Biochemist: The target is a YecA family protein from Pseudomonadota.

Target sequence: MPKQESFEEEEVTPALSEEEMDELDSFLMSDATTNEVMLLDCLDGFLTALASGPAMPKPEVWMPRIWGPTTADTPAFASDAQAARITDLLTRHLNAIVWSLQQDAEHFEPVFDLQVYEGDEHEYMDGEMWAHGFMTGIDMQRDKWKALFESRHGPVALRPIYLLGAAEITEAEEALVQTPAQREELSRQIPASIGWVYKFWAPQRRAADSARGKTADNETQKISRNAPCPCGSGRKYKKCCGATRVED

Starting minibinder sequence: MIYQIAKLRQELLLEQLFKYKDDISEEDFNNFYEMLIEGRAPFSLFFKMMKTFRRIRRKKGVFKYTWQKK

A model of the two together, with the target as the first chain:
């Protein structure tokens, strides 16, 4: 059906507007979501791991994880229209990350929290939640990421993300992430880590693209009409978010 | 999964918790306080605290992400 995308590649990757980012952020912070939800910076890190990694999972696999580890975390959407809207925003944000990495992975701009502390006017960049999201994305595909961890330089390249985002680090490592300044320095190093990771998996991504017919939408996710809806409702996409889509 | 909270960071987070005490339910405040004093917690409780702090900061107009930096 969408075979014409080779001549329309540019129109499938518009980044979210500031208003659309605020809309997504407001939904994530709302009472519709549980306390397990990935907030916007964590979500950005999670999607970046998927986009920079060895293979992209299908939306029905990755989107529910944003809500939390179980189906009990499925959001209380106000309507099918809201579910379709949020699904669209998430899909477009992922596609924008894919596009950005393809253009210049080493200068990719992560979404980080900015924190201010009493008596200090400096706005500290803090990538901790972003890094946690990234590590969660790795964990979704741990067996496929094994080659990076076993490579000579992979662990070093991942170190800023590992120190900020891994659940268990040593006491000596904890000393490296205690202060706002330390966390800001590590956060500043994350774009270089992403660049290295993206380059590491490039052969694997090229091989996967060749196996699937690489002229198809390399930046556009498509959701099967009969697949479980990625919003987490448990219904088929065509009877849930796909029923309310304007485009086809 | 258990999140470890380093001692110096613990002090900074406690300062923020008390700053926001009047905006947090008594139950949540007690749970966050116990987590921070112990220095270890399930990630879900830590995430709940971070979501709570961000909601408060957003309501007060002092929360932003890096893309909002001018």
């Amino acid at each position: 059906m969408p075979k014409q995308e080779s001549f329309e590649e540019e129109e499938v990757t518009p980044a979210l507007s500031e208003e659309e980012m605020d809309e997504l952020d407001s939904f994530l912070m709302s009472d519709a979501t549980t306390n397990e939800v990935m907030l916007l910076d964590c979500l950005d890190g999670f999607l970046t791991a998927l986009a920079s990694g060895p293979a992209m999972p299908k939306p029905e696999v990755w989107m529910p994880r944003i809500w939390g580890p179980t189906t009990a975390d499925t959001p209380a959407f106000a309507s099918d229209a809201q579910a379709a809207r949020i699904t669209d925003l998430l899909t477009r944000h992922l596609n924008a990350i894919v596009w950005s990495l393809q253009q210049d992975a080493e200068h990719f701009e992560p979404v980080f929290d900015l924190q201010v502390y009493e008596g200090d006017e400096h706005e500290y960049m803090d990538g901790e939640m972003w890094a946690h999201g990234f590590m969660t994305g790795i964990d979704m595909q741990r067996d496929k990421w094994k080659a990076l961890f076993e490579s000579r330089h992979g662990p070093v390249a991942l170190r800023p993300i590992y120190l900020l985002g891994a659940a268990e680090i040593t006491e000596a490592e904890e000393a490296l992430v205690q202060t706002p300044a330390q966390r800001e320095e590590l956060s500043r190093q994350i774009p270089a880590s992403i660049g290295w990771v993206y380059k590491f998996w490039a052969p694997q991504r090229r091989a996967a693209d060749s196996a699937r017919g690489k002229t198809a939408d390399n930046e556009t996710q498509k959701i099967s009409r009969n697949a479980p809806c990625p919003c987490g409702s448990g219904r088929k996409y065509k009877k849930c978010c796909g029923a309310t889509r304007v485009e086809d | 999964m258990i999140y470890q909270i380093a001692k110096l960071r613990q002090e900074l987070l406690l300062e923020q918790l008390f700053k926001y005490k009047d905006d947090i339910s008594e139950e949540d405040f007690n749970n966050f306080y116990e987590m921070l004093i112990e220095g270890r917690a399930p990630f879900s409780l830590f995430f709940k605290m971070m979501k709570t702090f961000r909601r408060i900061r957003r309501k007060k107009g002092v929360f932003k992400y890096t893309w909002q930096k001018k």

Structural biologist: All the structures and binding effects here are computed, not measured.

Biochemist: The first variant is I2V+K19E+R54I+K64R. Binder Ile2 grazes target Ala167, while Lys19 pairs with target Glu118, Arg54 with Asp41 and Asp113, and Lys64 with Glu123. What happens?

Structural biologist: It is predicted to be deleterious, so the start remains the running best. Binder Arg64 keeps its salt bridge, but Glu19 and Ile54 lose theirs. Giving up positive charge probably suits this acidic target poorly.

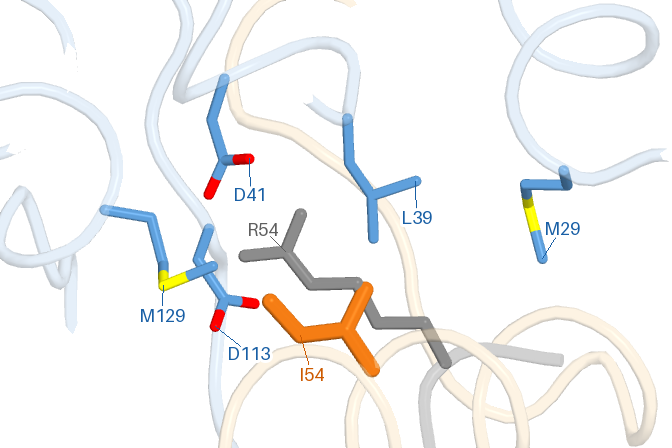
R54I beside target Leu39, Asp41 and Asp113, with the old side chain gray, the new one orange and target residues blue. Each close-up shows one of several predicted models, with close polar atoms joined by dashes; some don't hold up in repeat predictions, and the text doesn't count them.

Biochemist: And Q16M+R58K+T66K? Binder Gln16 lies near target Gln115, Arg58 bonds to target Asp25 and Ser26, and Thr66 to the target backbone at Pro110 and Phe112.

Structural biologist: The set is predicted to be neutral and is not kept. Binder Lys58 preserves both polar contacts, and Lys66 retains the backbone pairing with target Phe112, which may explain the tolerance.

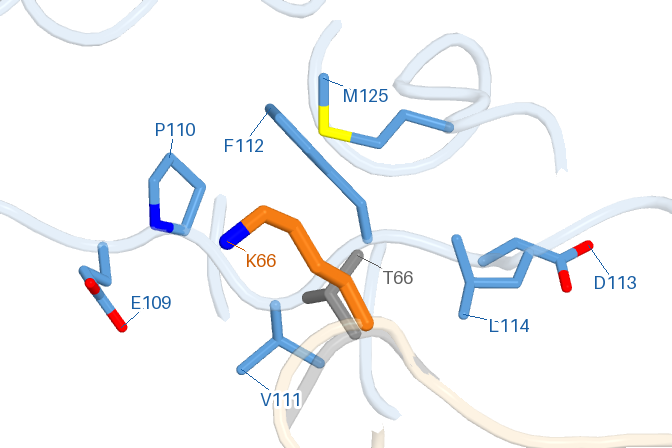
T66K with target Pro110, Phe112, Leu114 and Met125.

Biochemist: What about Q4N+Y65G? Binder Gln4 touches target Glu174, and Tyr65, in a loop, rests on target Leu40, Asp41 and Val111 while hydrogen bonding to Asp25.

Structural biologist: Predicted to be neutral, leaving the running best unchanged. Both new residues make little contact, but binder Trp67 gains contacts with target Asp22 and Asp25, perhaps compensating for the missing ring.

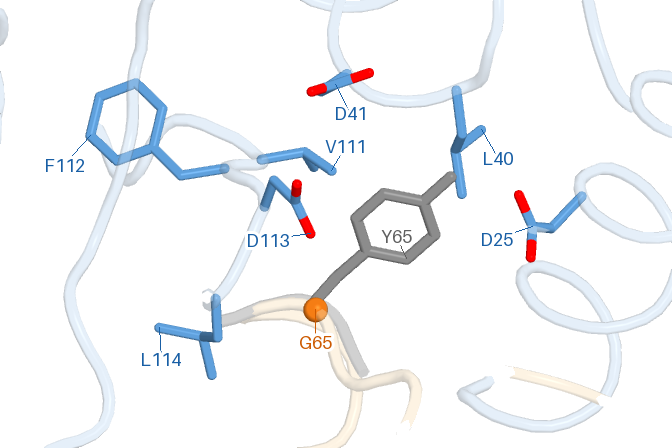
Y65G with target Asp25, Leu40, Asp41 and Val111.

Biochemist: Next is R9A+F43Y+R54M+R55H. Binder Phe43 lies against target His132, while Arg9 pairs with target Glu128, Arg54 with Asp41 and Asp113, and Arg55 with Asp31.

Structural biologist: It is strongly disfavored by the calculation. The binder cannot be placed reliably, so its new contacts are unknown. Removing several charge pairs together is a plausible cause.

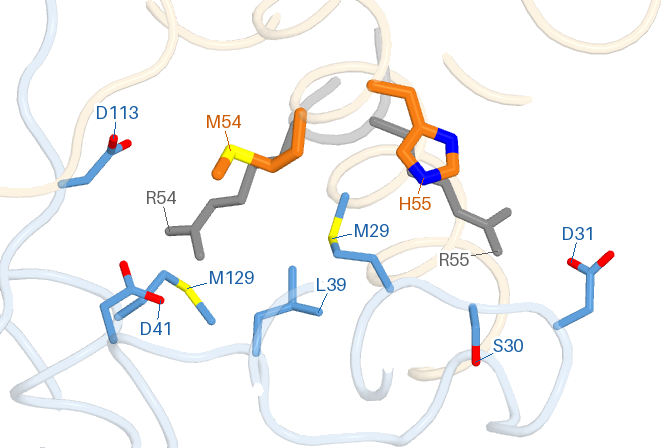
R54M+R55H with target Met29, Asp31, Asp41 and Asp113.

Biochemist: How does F47Y+Y65N fare? Binder Phe47 sits against target Met129 and His132, and Tyr65 covers the patch around target Leu40.

Structural biologist: The pair is predicted to be deleterious. Binder Tyr47 keeps only target Met129, and Asn65 only target Val111. Since glycine at 65 is tolerated in another combination, the added hydroxyl at 47 is a suspect, though it is not isolated.

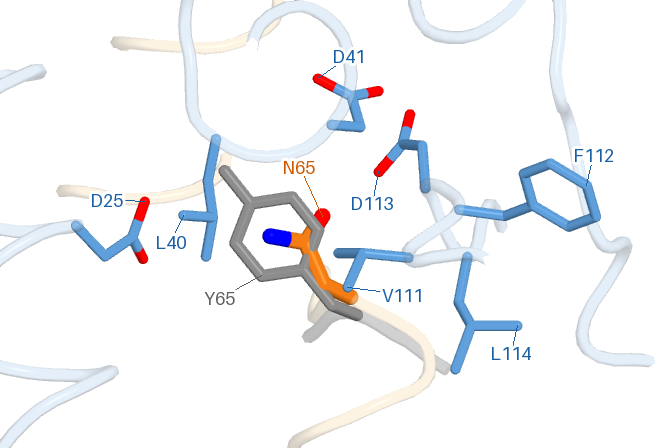
Y65N with target Asp25, Leu40 and Val111.

Biochemist: And M50I+T66S? Binder Met50 has no consistent partner, while Thr66 bonds to the target backbone and touches target Phe112, Leu114 and Met125.

Structural biologist: This is predicted to be beneficial and becomes the running best. Binder Ser66 keeps the hydrogen bonds with less packing, and Ile50 just brushes target Leu39. Those contacts hardly explain the gain, although distant binder Gln4 adds bonds to target Ala167 and Glu174.

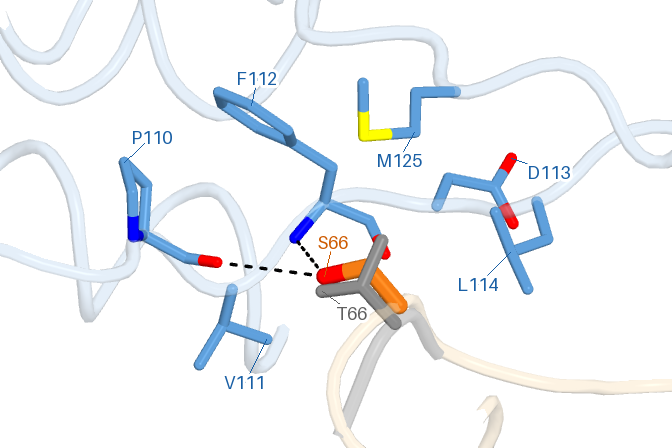
T66S with target Pro110, Phe112, Leu114 and Met125.

Biochemist: On that background, what does K48N+R58Y+W67H do? Binder Lys48 touches target Asn35, Arg58 pairs with target Asp25, and Trp67 covers target Glu18, Met21 and Val111.

Structural biologist: It is predicted to be strongly deleterious. Binder Tyr58 loses the salt bridge, His67 keeps only target Val111, and Asn48 scarcely reaches target Asn35. Lost charge and a smaller packing surface could both contribute.

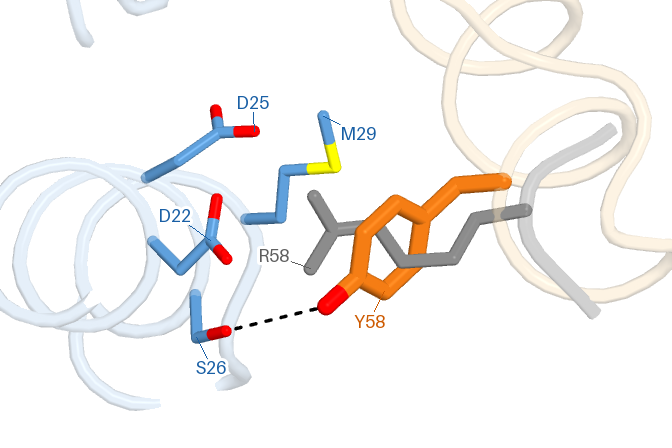
R58Y with target Asp22, Asp25, Ser26 and Met29.

Biochemist: Consider R9Q+F46Y+Y65M+S66T. Binder Arg9 pairs with target Asp126 and Glu128 close to Arg183, and Phe46 grazes target Glu128. Binder Tyr65 lies on the target's Leu40 patch, and Ser66 on its Phe112.

Structural biologist: The calculation favors it, and all four substitutions carry forward. Binder Tyr46 hydrogen bonds to target Glu128, Met65 touches target Leu40, Val111 and Phe112, and Thr66 recovers its packing. Binder Gln9 gives up salt bridges but may relieve repulsion from target Arg183. No single substitution can take the credit.

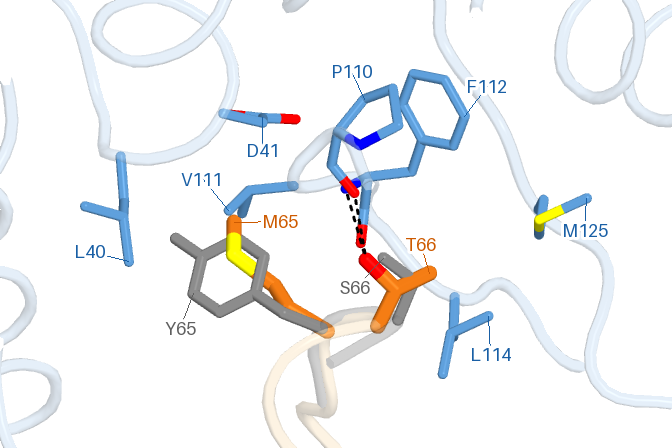
Y65M+S66T with target Leu40, Val111, Phe112 and Leu114.

Biochemist: What of L13Y+F43L+F47L? Binder Leu13 makes no lasting contact, and the two phenylalanines lie around target His132.

Structural biologist: Together they are predicted to be beneficial, giving a new running best. Binder Leu43 still touches target His132, while Tyr13 and Leu47 only skim the surface. The benefit may be indirect, since binder Gln4, Lys7 and Leu8 gain contacts with target Glu168, Glu174 and Tyr117, respectively.

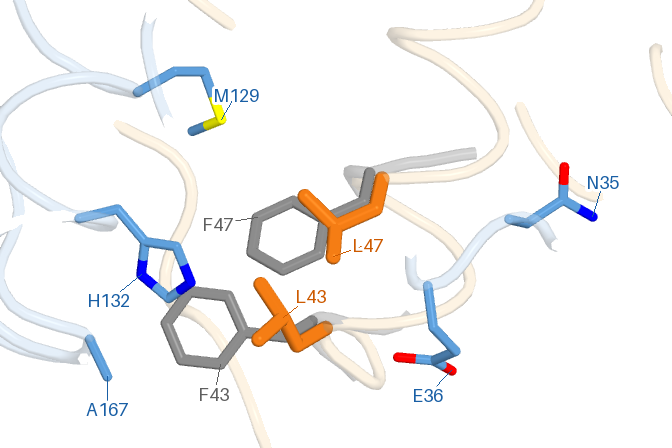
F43L+F47L with target Asn35, Glu36, Met129 and His132.

Biochemist: And Y3R+L12M+R54Q? Binder Tyr3 hydrogen bonds to target Glu128, Leu12 rests on target Gln115 and Tyr117, and Arg54 bridges target Asp41 and Asp113.

Structural biologist: This one is disfavored by the calculation. Binder Arg3 gains a salt bridge to target Glu128, and Met12 keeps target Tyr117, but Gln54 offers the aspartates only hydrogen bonds. That acidic pair probably prefers a charged partner.

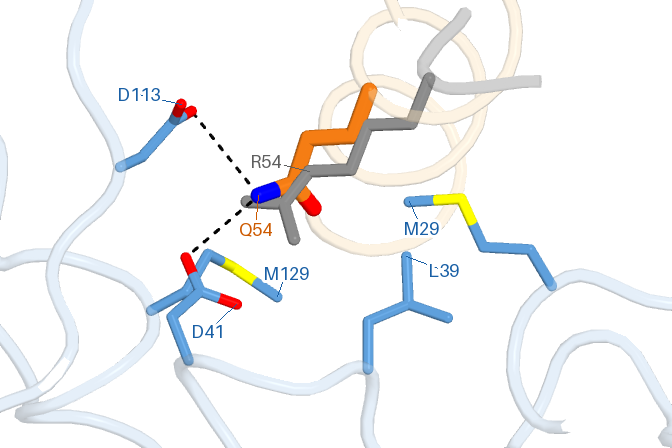
R54Q with target Leu39, Asp41 and Asp113.

Biochemist: How about Q9K+R58H? Binder Gln9 now bonds to target Glu128 and touches Arg183, while binder Arg58 pairs with target Asp22 and Asp25.

Structural biologist: The effect is predicted to be strongly deleterious. Binder Lys9 forms salt bridges with target Asp126 and Glu128 but puts positive charge back beside Arg183. Binder His58 retains only target Met29. Repulsion at one site and lost attraction at the other may add up.

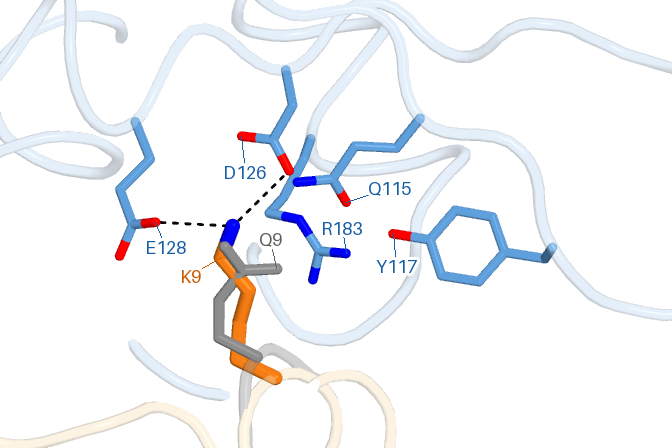
Q9K with target Asp126, Glu128 and Arg183.

Biochemist: Take A6Y+K51H+R54Y+R58H. Binder Ala6 grazes target Glu174, Lys51 bonds to the target backbone at Ser30, Thr33 and Thr34, and both arginines pair with target aspartates.

Structural biologist: The calculation disfavors it. Binder Tyr6 reaches target Ile169, His51 shifts to target Asn35 and Val37, and Tyr54 and His58 bond to target Asp25. These hydrogen bonds apparently cannot replace the lost charged interactions.

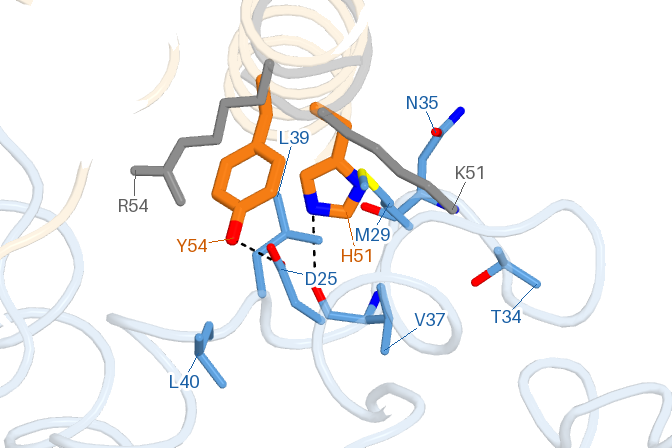
K51H+R54Y with target Asp25, Asn35, Val37 and Leu39.

Biochemist: What about Q4K+R55K+R58K+M65Y? Binder Gln4 bonds to target Glu174, the arginines pair with target Asp31, Asp22 and Asp25, and Met65 covers the target's Leu40 patch.

Structural biologist: It is predicted to be neutral, so the running best stands. The lysines form salt bridges with those same acids, and binder Tyr65 adds a bond to target Asp25. At 55 and 58, charge seems to matter more than arginine's shape.

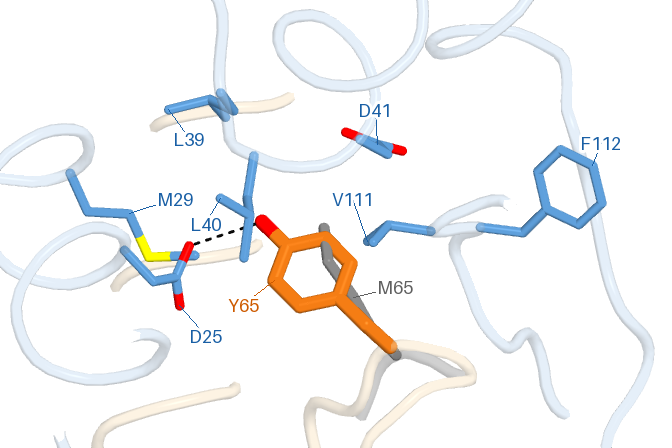
M65Y with target Asp25, Leu40, Val111 and Phe112.

Biochemist: And Q4K+S44A+M49L+M65Y? Binder Gln4 and Met65 start with those same contacts, Ser44 brushes target Glu36, and Met49 has no regular partner.

Structural biologist: Again predicted to be neutral, and not kept. Binder Lys4 pairs with target Glu174 and Tyr65 bonds to target Asp25, while Ala44 and Leu49 stay peripheral. Methionine and tyrosine look roughly interchangeable at 65.

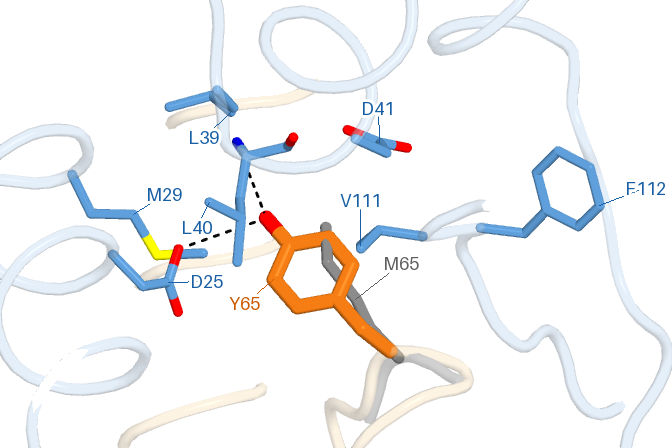
M65Y with target Asp25, Leu40, Asp41 and Val111.

Biochemist: What does L12R+L43F do? Binder Leu12 lies on target Gln115 and Tyr117, and Leu43 on target His132.

Structural biologist: The calculation neither favors nor disfavors it, so neither substitution carries forward. Binder Arg12 trades target Tyr117 for salt bridges with Asp113 and Asp126, and binder Phe43 adds target Met129. The cost of stripping water from the charges may offset their pairing.

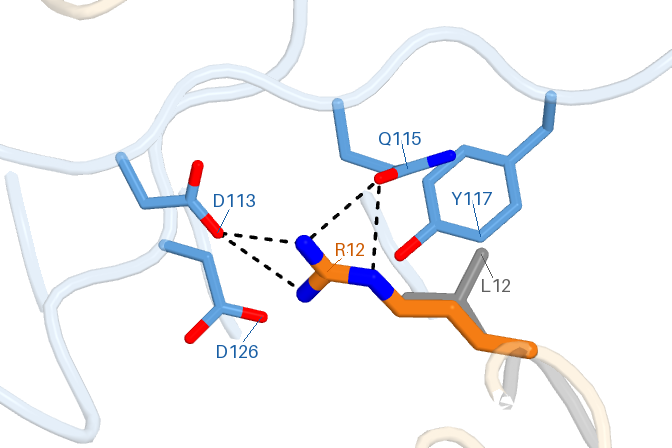
L12R with target Asp113, Gln115, Tyr117 and Asp126.

Biochemist: Next is L8F+S25D+L47F. Binder Leu8 nestles among target Tyr117, Gln178, Thr179, Pro180 and Arg183. Binder Ser25 has no stable contact, and Leu47 skims target Met129.

Structural biologist: This is predicted to be deleterious. Binder Phe8 keeps the same neighbors, binder Asp25 finds no partner, and Phe47 regains target Met129 and His132. Binder Lys7, Gln9 and Ile50 lose contacts, however, so the larger rings may unsettle the fit.

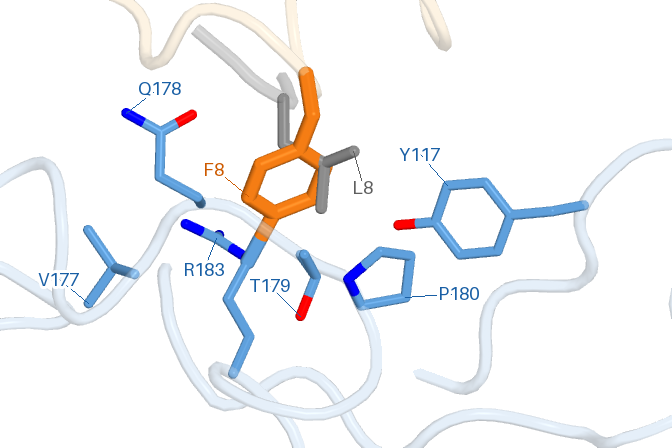
L8F with target Tyr117, Gln178, Pro180 and Arg183.

Biochemist: And Y46R+K51I+R55D? Binder Tyr46 bonds to target Glu128, Lys51 to the target loop around Thr33, and Arg55 to target Asp31.

Structural biologist: It is heavily disfavored by the calculation. Binder Arg46 pairs with target Glu128, but Ile51 has no side chain donor for the loop, and Asp55 loses the salt bridge. An acid there probably also repels target Asp31.

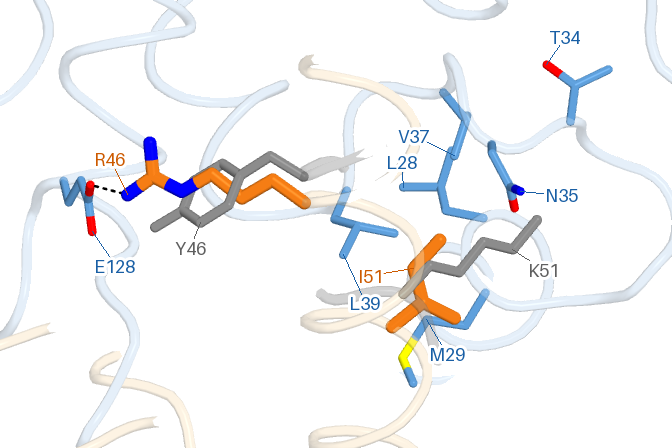
Y46R+K51I with target Met29, Thr34, Leu39 and Glu128.

Biochemist: What about Q16H+K69L? Binder Gln16 lightly touches target Gln115, and Lys69 has no persistent contact.

Structural biologist: The pair is predicted to be neutral and is set aside. Binder His16 stays marginal, and Leu69 reaches target Leu114 while Met65 loses target Val111, possibly an even exchange.

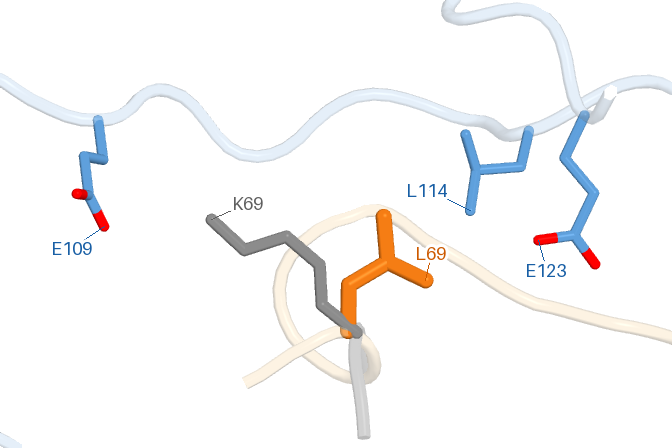
K69L with target Glu109, Leu114 and Glu123.

Biochemist: Which design comes out best overall?

Structural biologist: The one carrying R9Q+L13Y+F43L+F46Y+F47L+M50I+Y65M, with position 66 back at threonine. The calculation strongly favors it over the start, and its interface is confidently predicted.

Its sequence is: MIYQIAKLQQELYLEQLFKYKDDISEEDFNNFYEMLIEGRAPLSLYLKMIKTFRRIRRKKGVFKMTWQKK

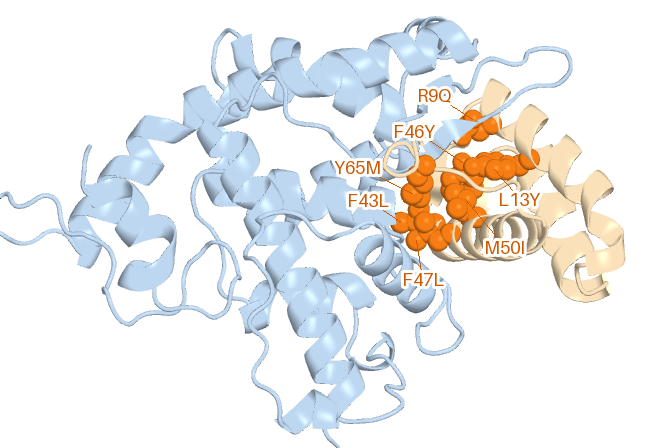
The final complex, with the target pale blue, the binder pale orange and side chains that differ from the start as orange spheres.

Biochemist: So what does this target want from a binder?

Structural biologist: The predictions favor a positively charged helix face: binder Lys51 donating hydrogen bonds to the target's Thr33 loop, Arg54 between target Asp41 and Asp113, and arginine or lysine at 55 and 58, facing target Asp31 and the Asp22 and Asp25 pair. Binder residues 64 to 67 lie along the target backbone at Phe112 and Leu114. Position 65 is permissive, threonine or serine suits 66, and tryptophan at 67 supplies broad packing.

Elsewhere, the favored binder has uncharged Gln9 beside target Arg183, Tyr46 donating a hydrogen bond to target Glu128, and leucines at 8 and 47. These preferences are inferred from grouped substitutions. The predictions argue against added bulk at 8 and 47 together, positive charge at 9 and, most consistently, removing positive charge from 51, 54, 55 or 58.